# A minibinder for an Actinomadura immunity protein 35 domain

The surface covered by the binder is made of several strands, a loop and a helical stretch of the target, an Immunity protein 35 domain-containing protein from Actinomadura. It mixes aromatic rings with charged side chains. All structures and outcomes described here were computed, not measured by experiment.

Target sequence: MDAMKHETTAPVSDEEFQRGRLAALGRAVEELTPLRAVVQQPADQGLILYVTRAYNSDIRETVSCRRHRDGWWFFYEWGDPICLADDTMRAARHVASIMGIRI

Starting binder, 74 residues: QSIKFKLPPIPAKDLNEHLPNAGLEGETITPVFDTDDLLYTTLETENGKEYEVPRLEVRDALRAYLEKKRKAAQ

Co-folded model of the target and the binder:
Amino acid sequence: MDAMKHETTAPVSDEEFQRGRLAALGRAVEELTPLRAVVQQPADQGLILYVTRAYNSDIRETVSCRRHRDGWWFFYEWGDPICLADDTMRAARHVASIMGIRI
Amino acid sequence: QSIKFKLPPIPAKDLNEHLPNAGLEGETITPVFDTDDLLYTTLETENGKEYEVPRLEVRDALRAYLEKKRKAAQ
């Protein structure tokens, strides 16, 4: 039954994939903008990317990464889709725009 | 190609509480997000009416609606 070999290359879990995508988005945001971005897992919630202005943490956005029929997507906290999760630069530009940052 | 995302229907009275100026009608409202429309969100009613509302106003209303639901669940 182990015809697939006991290779160590197991599939990435949904949580591990989400963390990688959100981390990549966070890096893209910080590369393009003066915003601060950090992956968090609040108690009783799934993984999010928490994006804040460096000088005012009350100005913030939260991004999640969830599977939807066409693939994995980034979403704002209220359910508004941003784009497919493989396009981190596009997502970073959207986040910058909604937070009032011109690039 | 734009892609449209529909949220689960929200009772019109619950959303109207946070968007009174939209004058929403019907029993439920389905918010529809278009990936190519950065400025507006369409709110669809069961009776076929559509309301175009600034996306940021819909954002604020949905945040308030969701927060109210979370507090009620405590």

At the start, binder Ile3, Phe5 and Thr35 lay against target Trp73, while binder Leu7 and Phe33 met the target loop spanning Trp78 to Pro81. The binder's second helix touched target Trp78 and Ile98, and its arginines paired with target Glu61, Glu77 and Asp80. Every mutation below is in the binder, and each variant was built on the best design so far.

## R55N and L66Y

R55N and L66Y together yielded a much looser predicted binder. Both sit in the second helix, where Arg55 had formed a salt bridge with target Asp80 and Leu66 had grazed target Glu77 and Trp78. The variant could not be placed reliably on the target. Short, neutral asparagine cannot keep that ion pair, but the bulkier tyrosine may also have contributed.

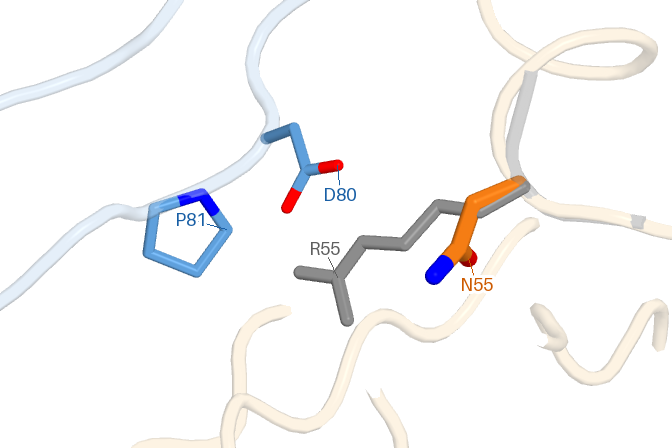
R55N near target Asp80 and Pro81, laid onto the earlier design's pose, with the old side chain gray, the new one orange and target residues blue. Only one of the repeated predictions is pictured each time, with dashes for its possible hydrogen bonds; the description keeps to bonds found in a majority of the models.

## I3L and L7N

With I3L and L7N introduced, the predicted affinity rose. Both are loop positions. Leu3 rested on target Trp73 as isoleucine had. Leu7 had lain against target Gly79, whereas Asn7 made a hydrogen bond to the backbone of target Trp78. An amide suits a loop with exposed peptide groups, so this bond is a plausible source of the gain, although neither mutation was tested alone. Both were carried forward.

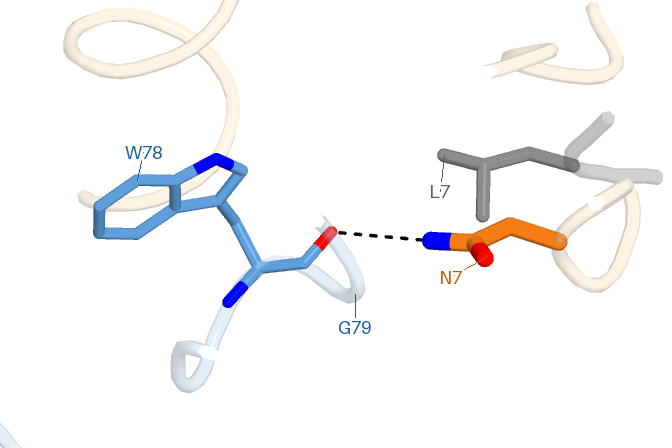
L7N beside target Trp78 and Gly79.

## K4R and R59L

Against the best design so far, K4R with R59L was at a large predicted disadvantage. Lys4, in the first strand, had no lasting contact with the target, while Arg59, in the second helix, had lain along target Trp78 and Ile98. No dependable binding mode emerged. R59L is the likelier cause, since leucine lacks arginine's reach and charge, whereas K4R is conservative.

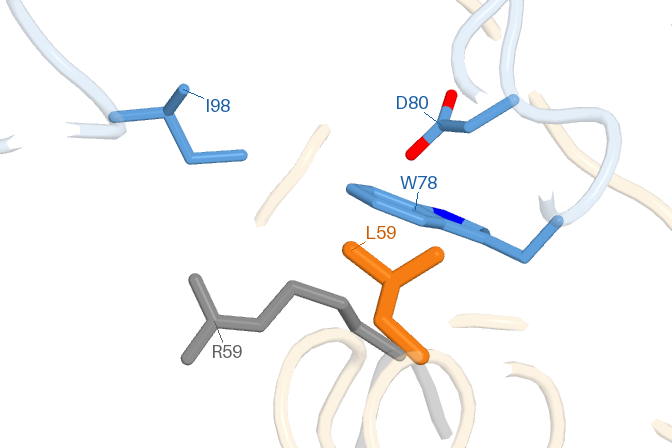
R59L with target Trp78, Asp80 and Ile98, laid onto the earlier design's pose.

## F33K and L66A

The variant with F33K and L66A was predicted to bind far more weakly. Phe33, in the second strand, had covered the target loop from Trp78 to Pro81, and Leu66 had leaned on the same tryptophan. The variant's position was uncertain. Replacing a flat ring with a flexible, charged chain and trimming leucine to a methyl group probably left that loop poorly covered.

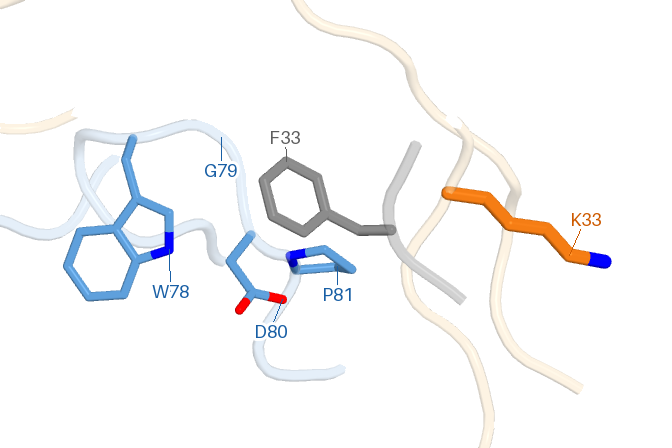
F33K by target Trp78, Gly79, Asp80 and Pro81, laid onto the earlier design's pose.

## F5W and F33L

The F5W and F33L variant was expected to bind much less avidly. Phe5, in the first strand, had nestled among target His68, Trp73, Phe75 and Pro81, next to the loop covered by Phe33. No trustworthy arrangement was found. Both replacements are hydrophobic, which suggests that shape matters: tryptophan may crowd its site, or leucine may cover the loop less well than a ring.

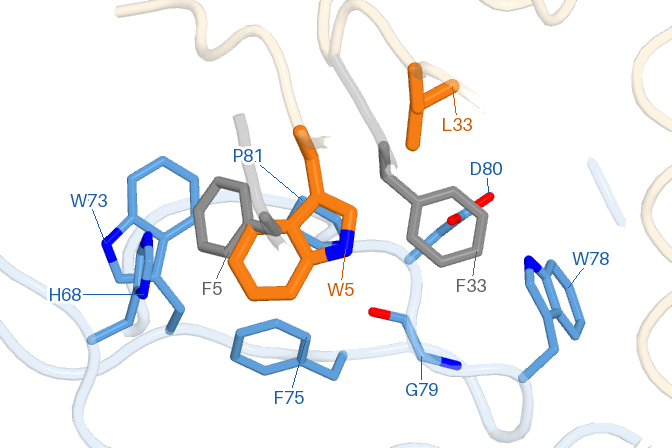
F5W and F33L with target His68, Trp73, Phe75 and Trp78 to Pro81.

## R59Y and E67N

R59Y and E67N gave a far looser binder in the model. Glu67, in the second helix, had made no persistent target contact, so suspicion falls on the loss of Arg59 from target Trp78 and Ile98. The complex was too uncertain to show new contacts. Tyrosine is large, but its rigid, neutral ring may be a poor substitute for a flexible cation.

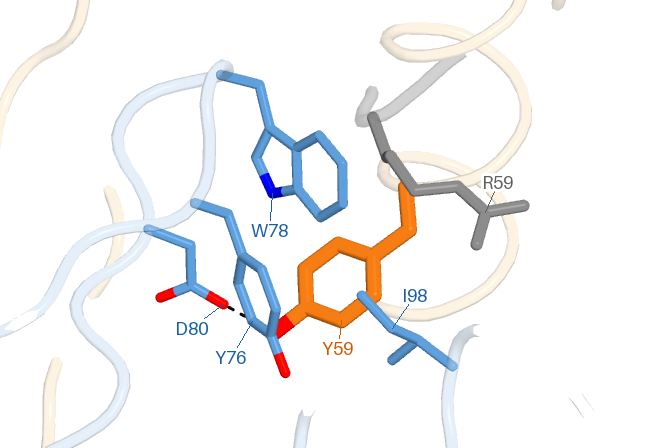
R59Y near target Tyr76, Trp78, Asp80 and Ile98.

## L62R and R63L

With L62R and R63L introduced, the computed affinity fell sharply. In the second helix, Arg62 kept leucine's contact with target Trp78 and added a salt bridge to target Asp80. Leu63 also touched Trp78, but gave up arginine's salt bridges to target Glu61 and Glu77 and its hydrogen bond to the backbone of target Arg60.

The binder shifted. Its Thr35 and Asp36 gained contacts, including with target His94 and Arg90 respectively, but its Phe5 left target His68 and Phe75, and its Asn7 lost the backbone hydrogen bond. The new contacts apparently did not repay these losses.

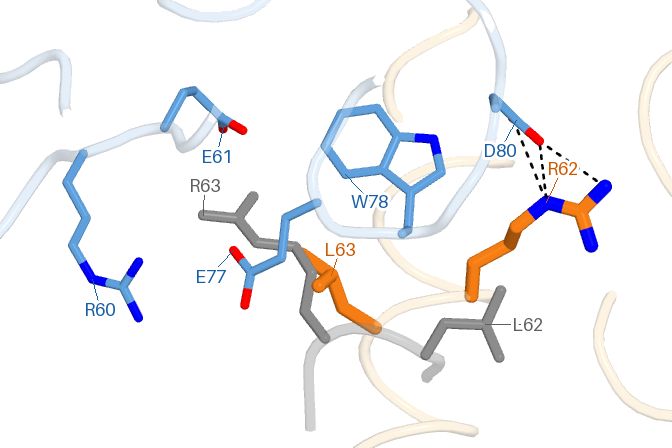
L62R and R63L with target Arg60, Glu61, Glu77, Trp78 and Asp80.

## L62F and L66Q

Compared with the best design so far, L62F with L66Q came out far behind in predicted binding. Both leucines, a helical turn apart, had rested against target Trp78, and the variant found no convincing placement. Phenylalanine adds bulk and glutamine adds polarity, and either could disturb a close nonpolar fit against the indole ring.

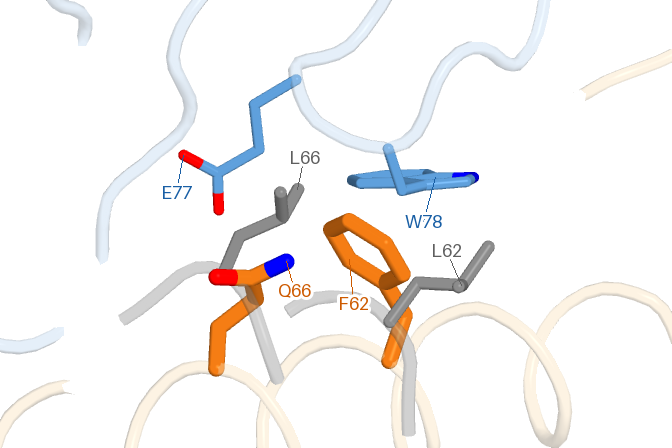
L62F and L66Q beside target Glu77 and Trp78.

## F5H and N21G

The variant with F5H and N21G was predicted to bind more strongly. His5 kept phenylalanine's contacts with target Phe75 and Pro81, left target Trp73, and formed a hydrogen bond to target His68. Binder Leu3 gained contacts with target His68 and Pro81, while binder Thr35 left target Trp73 and binder Arg63 came near the like charge of target Arg60. Loop position 21 made no regular target contact before or after. A smaller, polar ring may suit this partly polar site and leave room for Leu3, though N21G could have acted indirectly. Both mutations were kept.

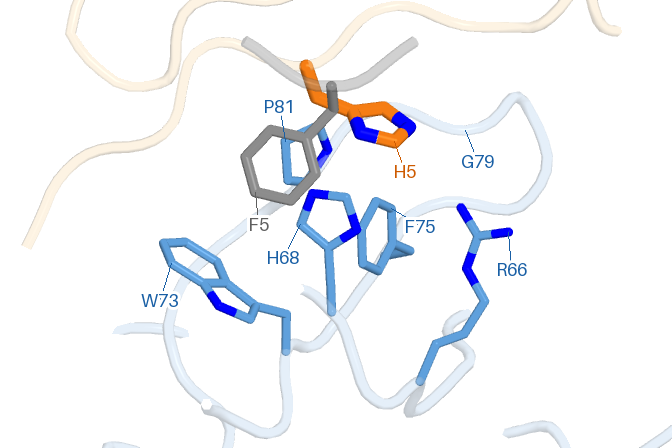
F5H among target Arg66, His68, Trp73, Phe75, Gly79 and Pro81.

## L62Y and R63D

The L62Y and R63D variant was likely to bind far less avidly. Leu62 had touched target Trp78, and Arg63 had paired with target Glu61 and Glu77 despite lying near target Arg60. No reliable complex was obtained. Aspartate would bring negative charge toward the glutamates, probably outweighing any attraction to Arg60, and tyrosine may also be too bulky.

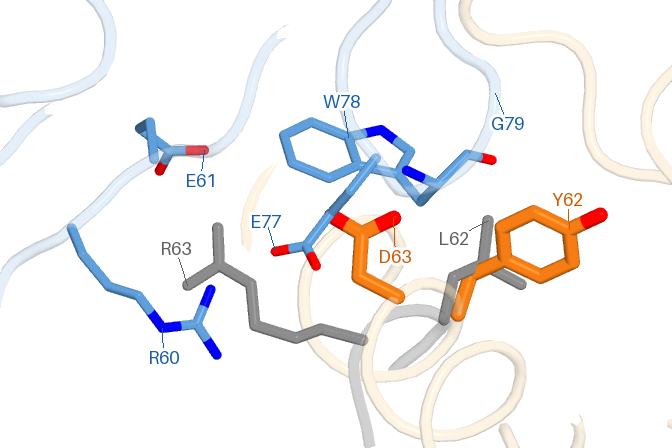
L62Y and R63D near target Arg60, Glu61, Glu77, Trp78 and Gly79, laid onto the earlier design's pose.

## L3W and N7L

L3W and N7L yielded a much looser predicted binder. Leu3 had touched target His68, Trp73 and Pro81. Of these, Trp3 kept only Trp73, and it reached target Arg69 instead. Leu7 still met target Gly79 but could not make asparagine's hydrogen bond to the Trp78 backbone, and binder Phe33 lost touch with Gly79. Both a poorer fit and the missing bond may have counted.

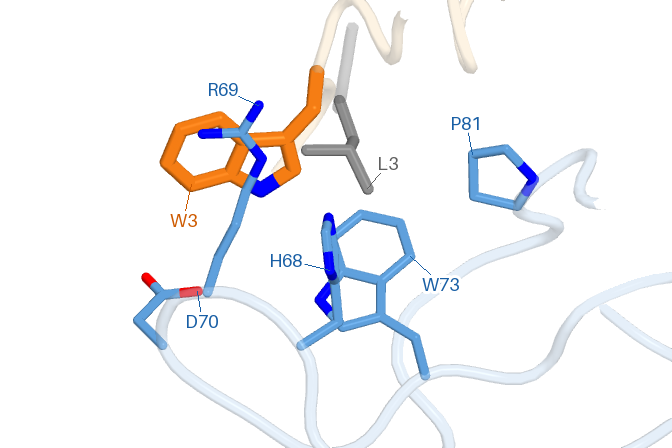
L3W with target His68, Arg69, Asp70, Trp73 and Pro81.

## H18F and L43F

With H18F and L43F introduced, the modelled affinity rose. Position 18 lies in the first helix and position 43 in the third strand, and neither touched the target consistently before or after. The contacts do not explain this gain, though the rings might have improved the binder's internal packing. Both were carried forward.

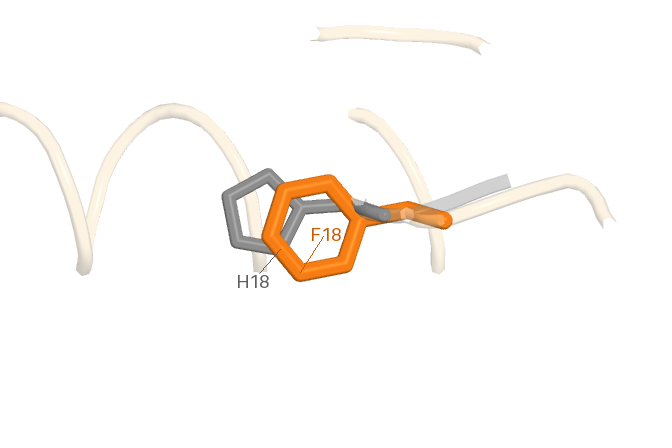
H18F, with no target residue close enough to be drawn.

## L3A and R59Q

Against the best design so far, L3A with R59Q was at a large predicted disadvantage. Leu3 had contacted target His68, Arg69, Trp73 and Pro81, whereas alanine only brushed His68 and Arg69. Gln59 stayed on target Trp78 but lost arginine's salt bridge to target Glu61, along with its side-chain contact and backbone hydrogen bond to target Ile98. The binder moved, its Arg63 lost the salt bridge to target Glu77, and its Arg70 approached the like-charged target Arg60. Shortening both side chains probably loosened separate parts of the interface.

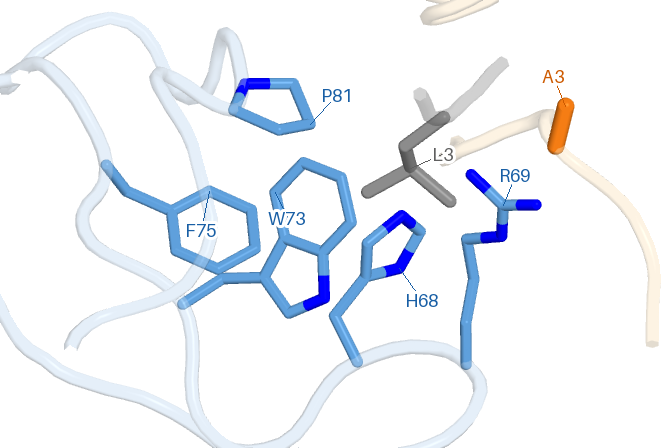
L3A near target His68, Arg69, Trp73, Phe75 and Pro81.

## F33K and T35V

The variant with F33K and T35V was predicted to bind far more weakly. Phe33 had spanned the target's Trp78 loop, and Thr35, in a binder loop, had touched target Pro81. The variant had no well-defined placement. Valine is close to threonine in shape, so losing the ring is the likelier cause, in keeping with the earlier replacements of Phe33.

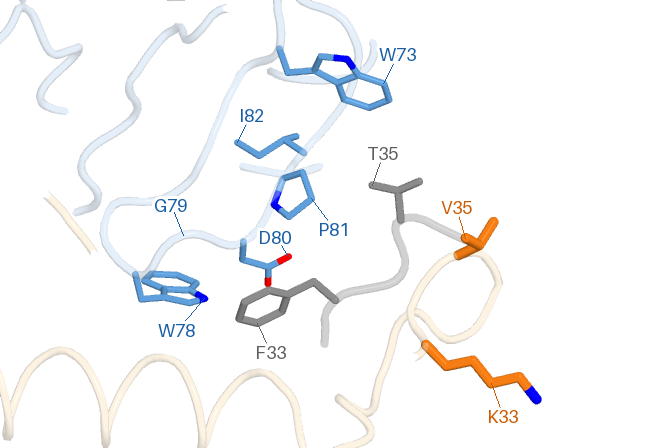
F33K and T35V by target Trp73 and Trp78 to Ile82, laid onto the earlier design's pose.

## L38F and L66A

The L38F and L66A variant was expected to bind much less avidly. Leu38, in a loop, had only skimmed target His94, while Leu66 had rested on target Trp78. How the variant would sit was unresolved. L66A had now fared badly with different partners, which suggests that alanine is too small here, although Phe38 might also have crowded the target helix.

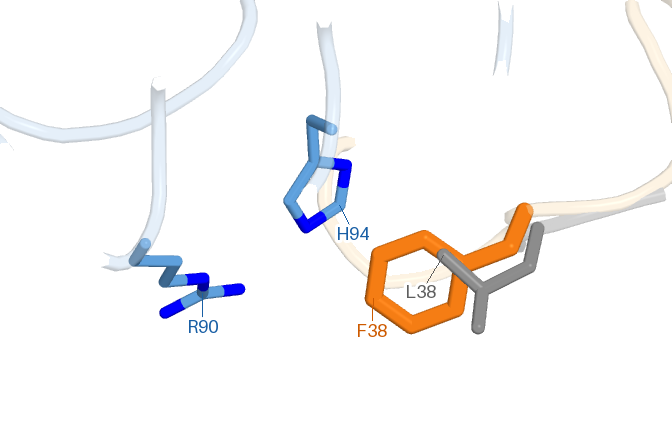
L38F near target Arg90 and His94, laid onto the earlier design's pose.

## R63Q and L66W

R63Q and L66W gave a far looser predicted binder. Gln63 touched target Trp78 and still reached target Glu61 and Glu77, but through hydrogen bonds in place of salt bridges. Trp66 lost leucine's contact with Trp78 and found no lasting alternative. Neutral bonds may not replace charge pairing here, and a larger side chain did not bring more contact.

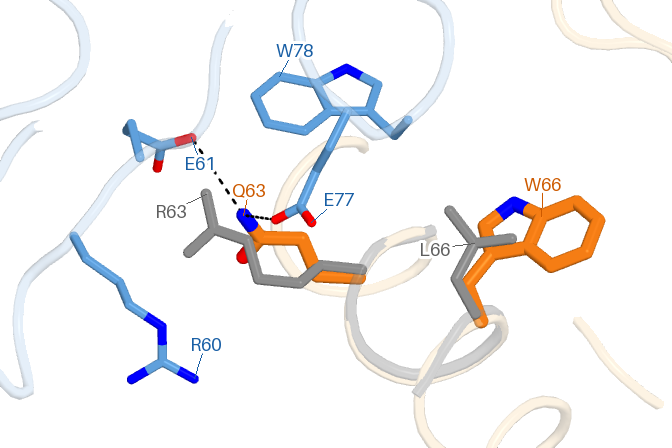
R63Q and L66W with target Arg60, Glu61, Glu77 and Trp78.

## The resulting design

The best design overall carried I3L, F5H, L7N, H18F, N21G and L43F. It was predicted to bind far better than the starting binder, with a confidently modelled interface.

Final sequence: QSLKHKNPPIPAKDLNEFLPGAGLEGETITPVFDTDDLLYTTFETENGKEYEVPRLEVRDALRAYLEKKRKAAQ

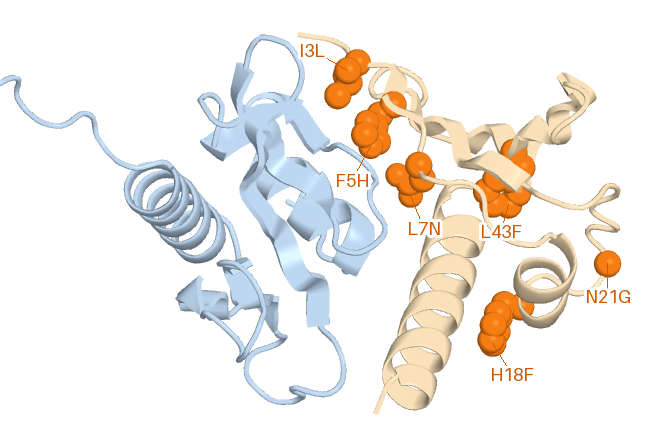
The whole final complex, with the target pale blue, the binder pale orange and the side chains that differ from the start as orange spheres.

## What this target wants

Because mutations came in pairs, preferences at single positions are inferences. The predictions favor a binder that surrounds the target's Trp78 loop, with phenylalanine at binder position 33 across it, leucines at 62 and 66 against the tryptophan, and asparagine at 7 bonding to its backbone.

They also favor long, positive side chains facing the target's acids: binder Arg55 at Asp80, Arg59 at Glu61, and Arg63 at Glu61 and Glu77. Binder Arg59 also joins Leu56 against target Ile98.

At the patch formed by target His68, Trp73, Phe75 and Pro81, the predictions favor moderate size, with leucine at binder position 3 and histidine at 5. The final model retained the histidine's contacts with Phe75 and Pro81, though not its hydrogen bond to His68.

The changes to avoid, on these predictions, are neutralizing or reversing the interface arginines, removing the ring at 33, placing tryptophan at 3 or 5, shrinking 3 to alanine, and making 62 or 66 bulkier, or 66 smaller or more polar.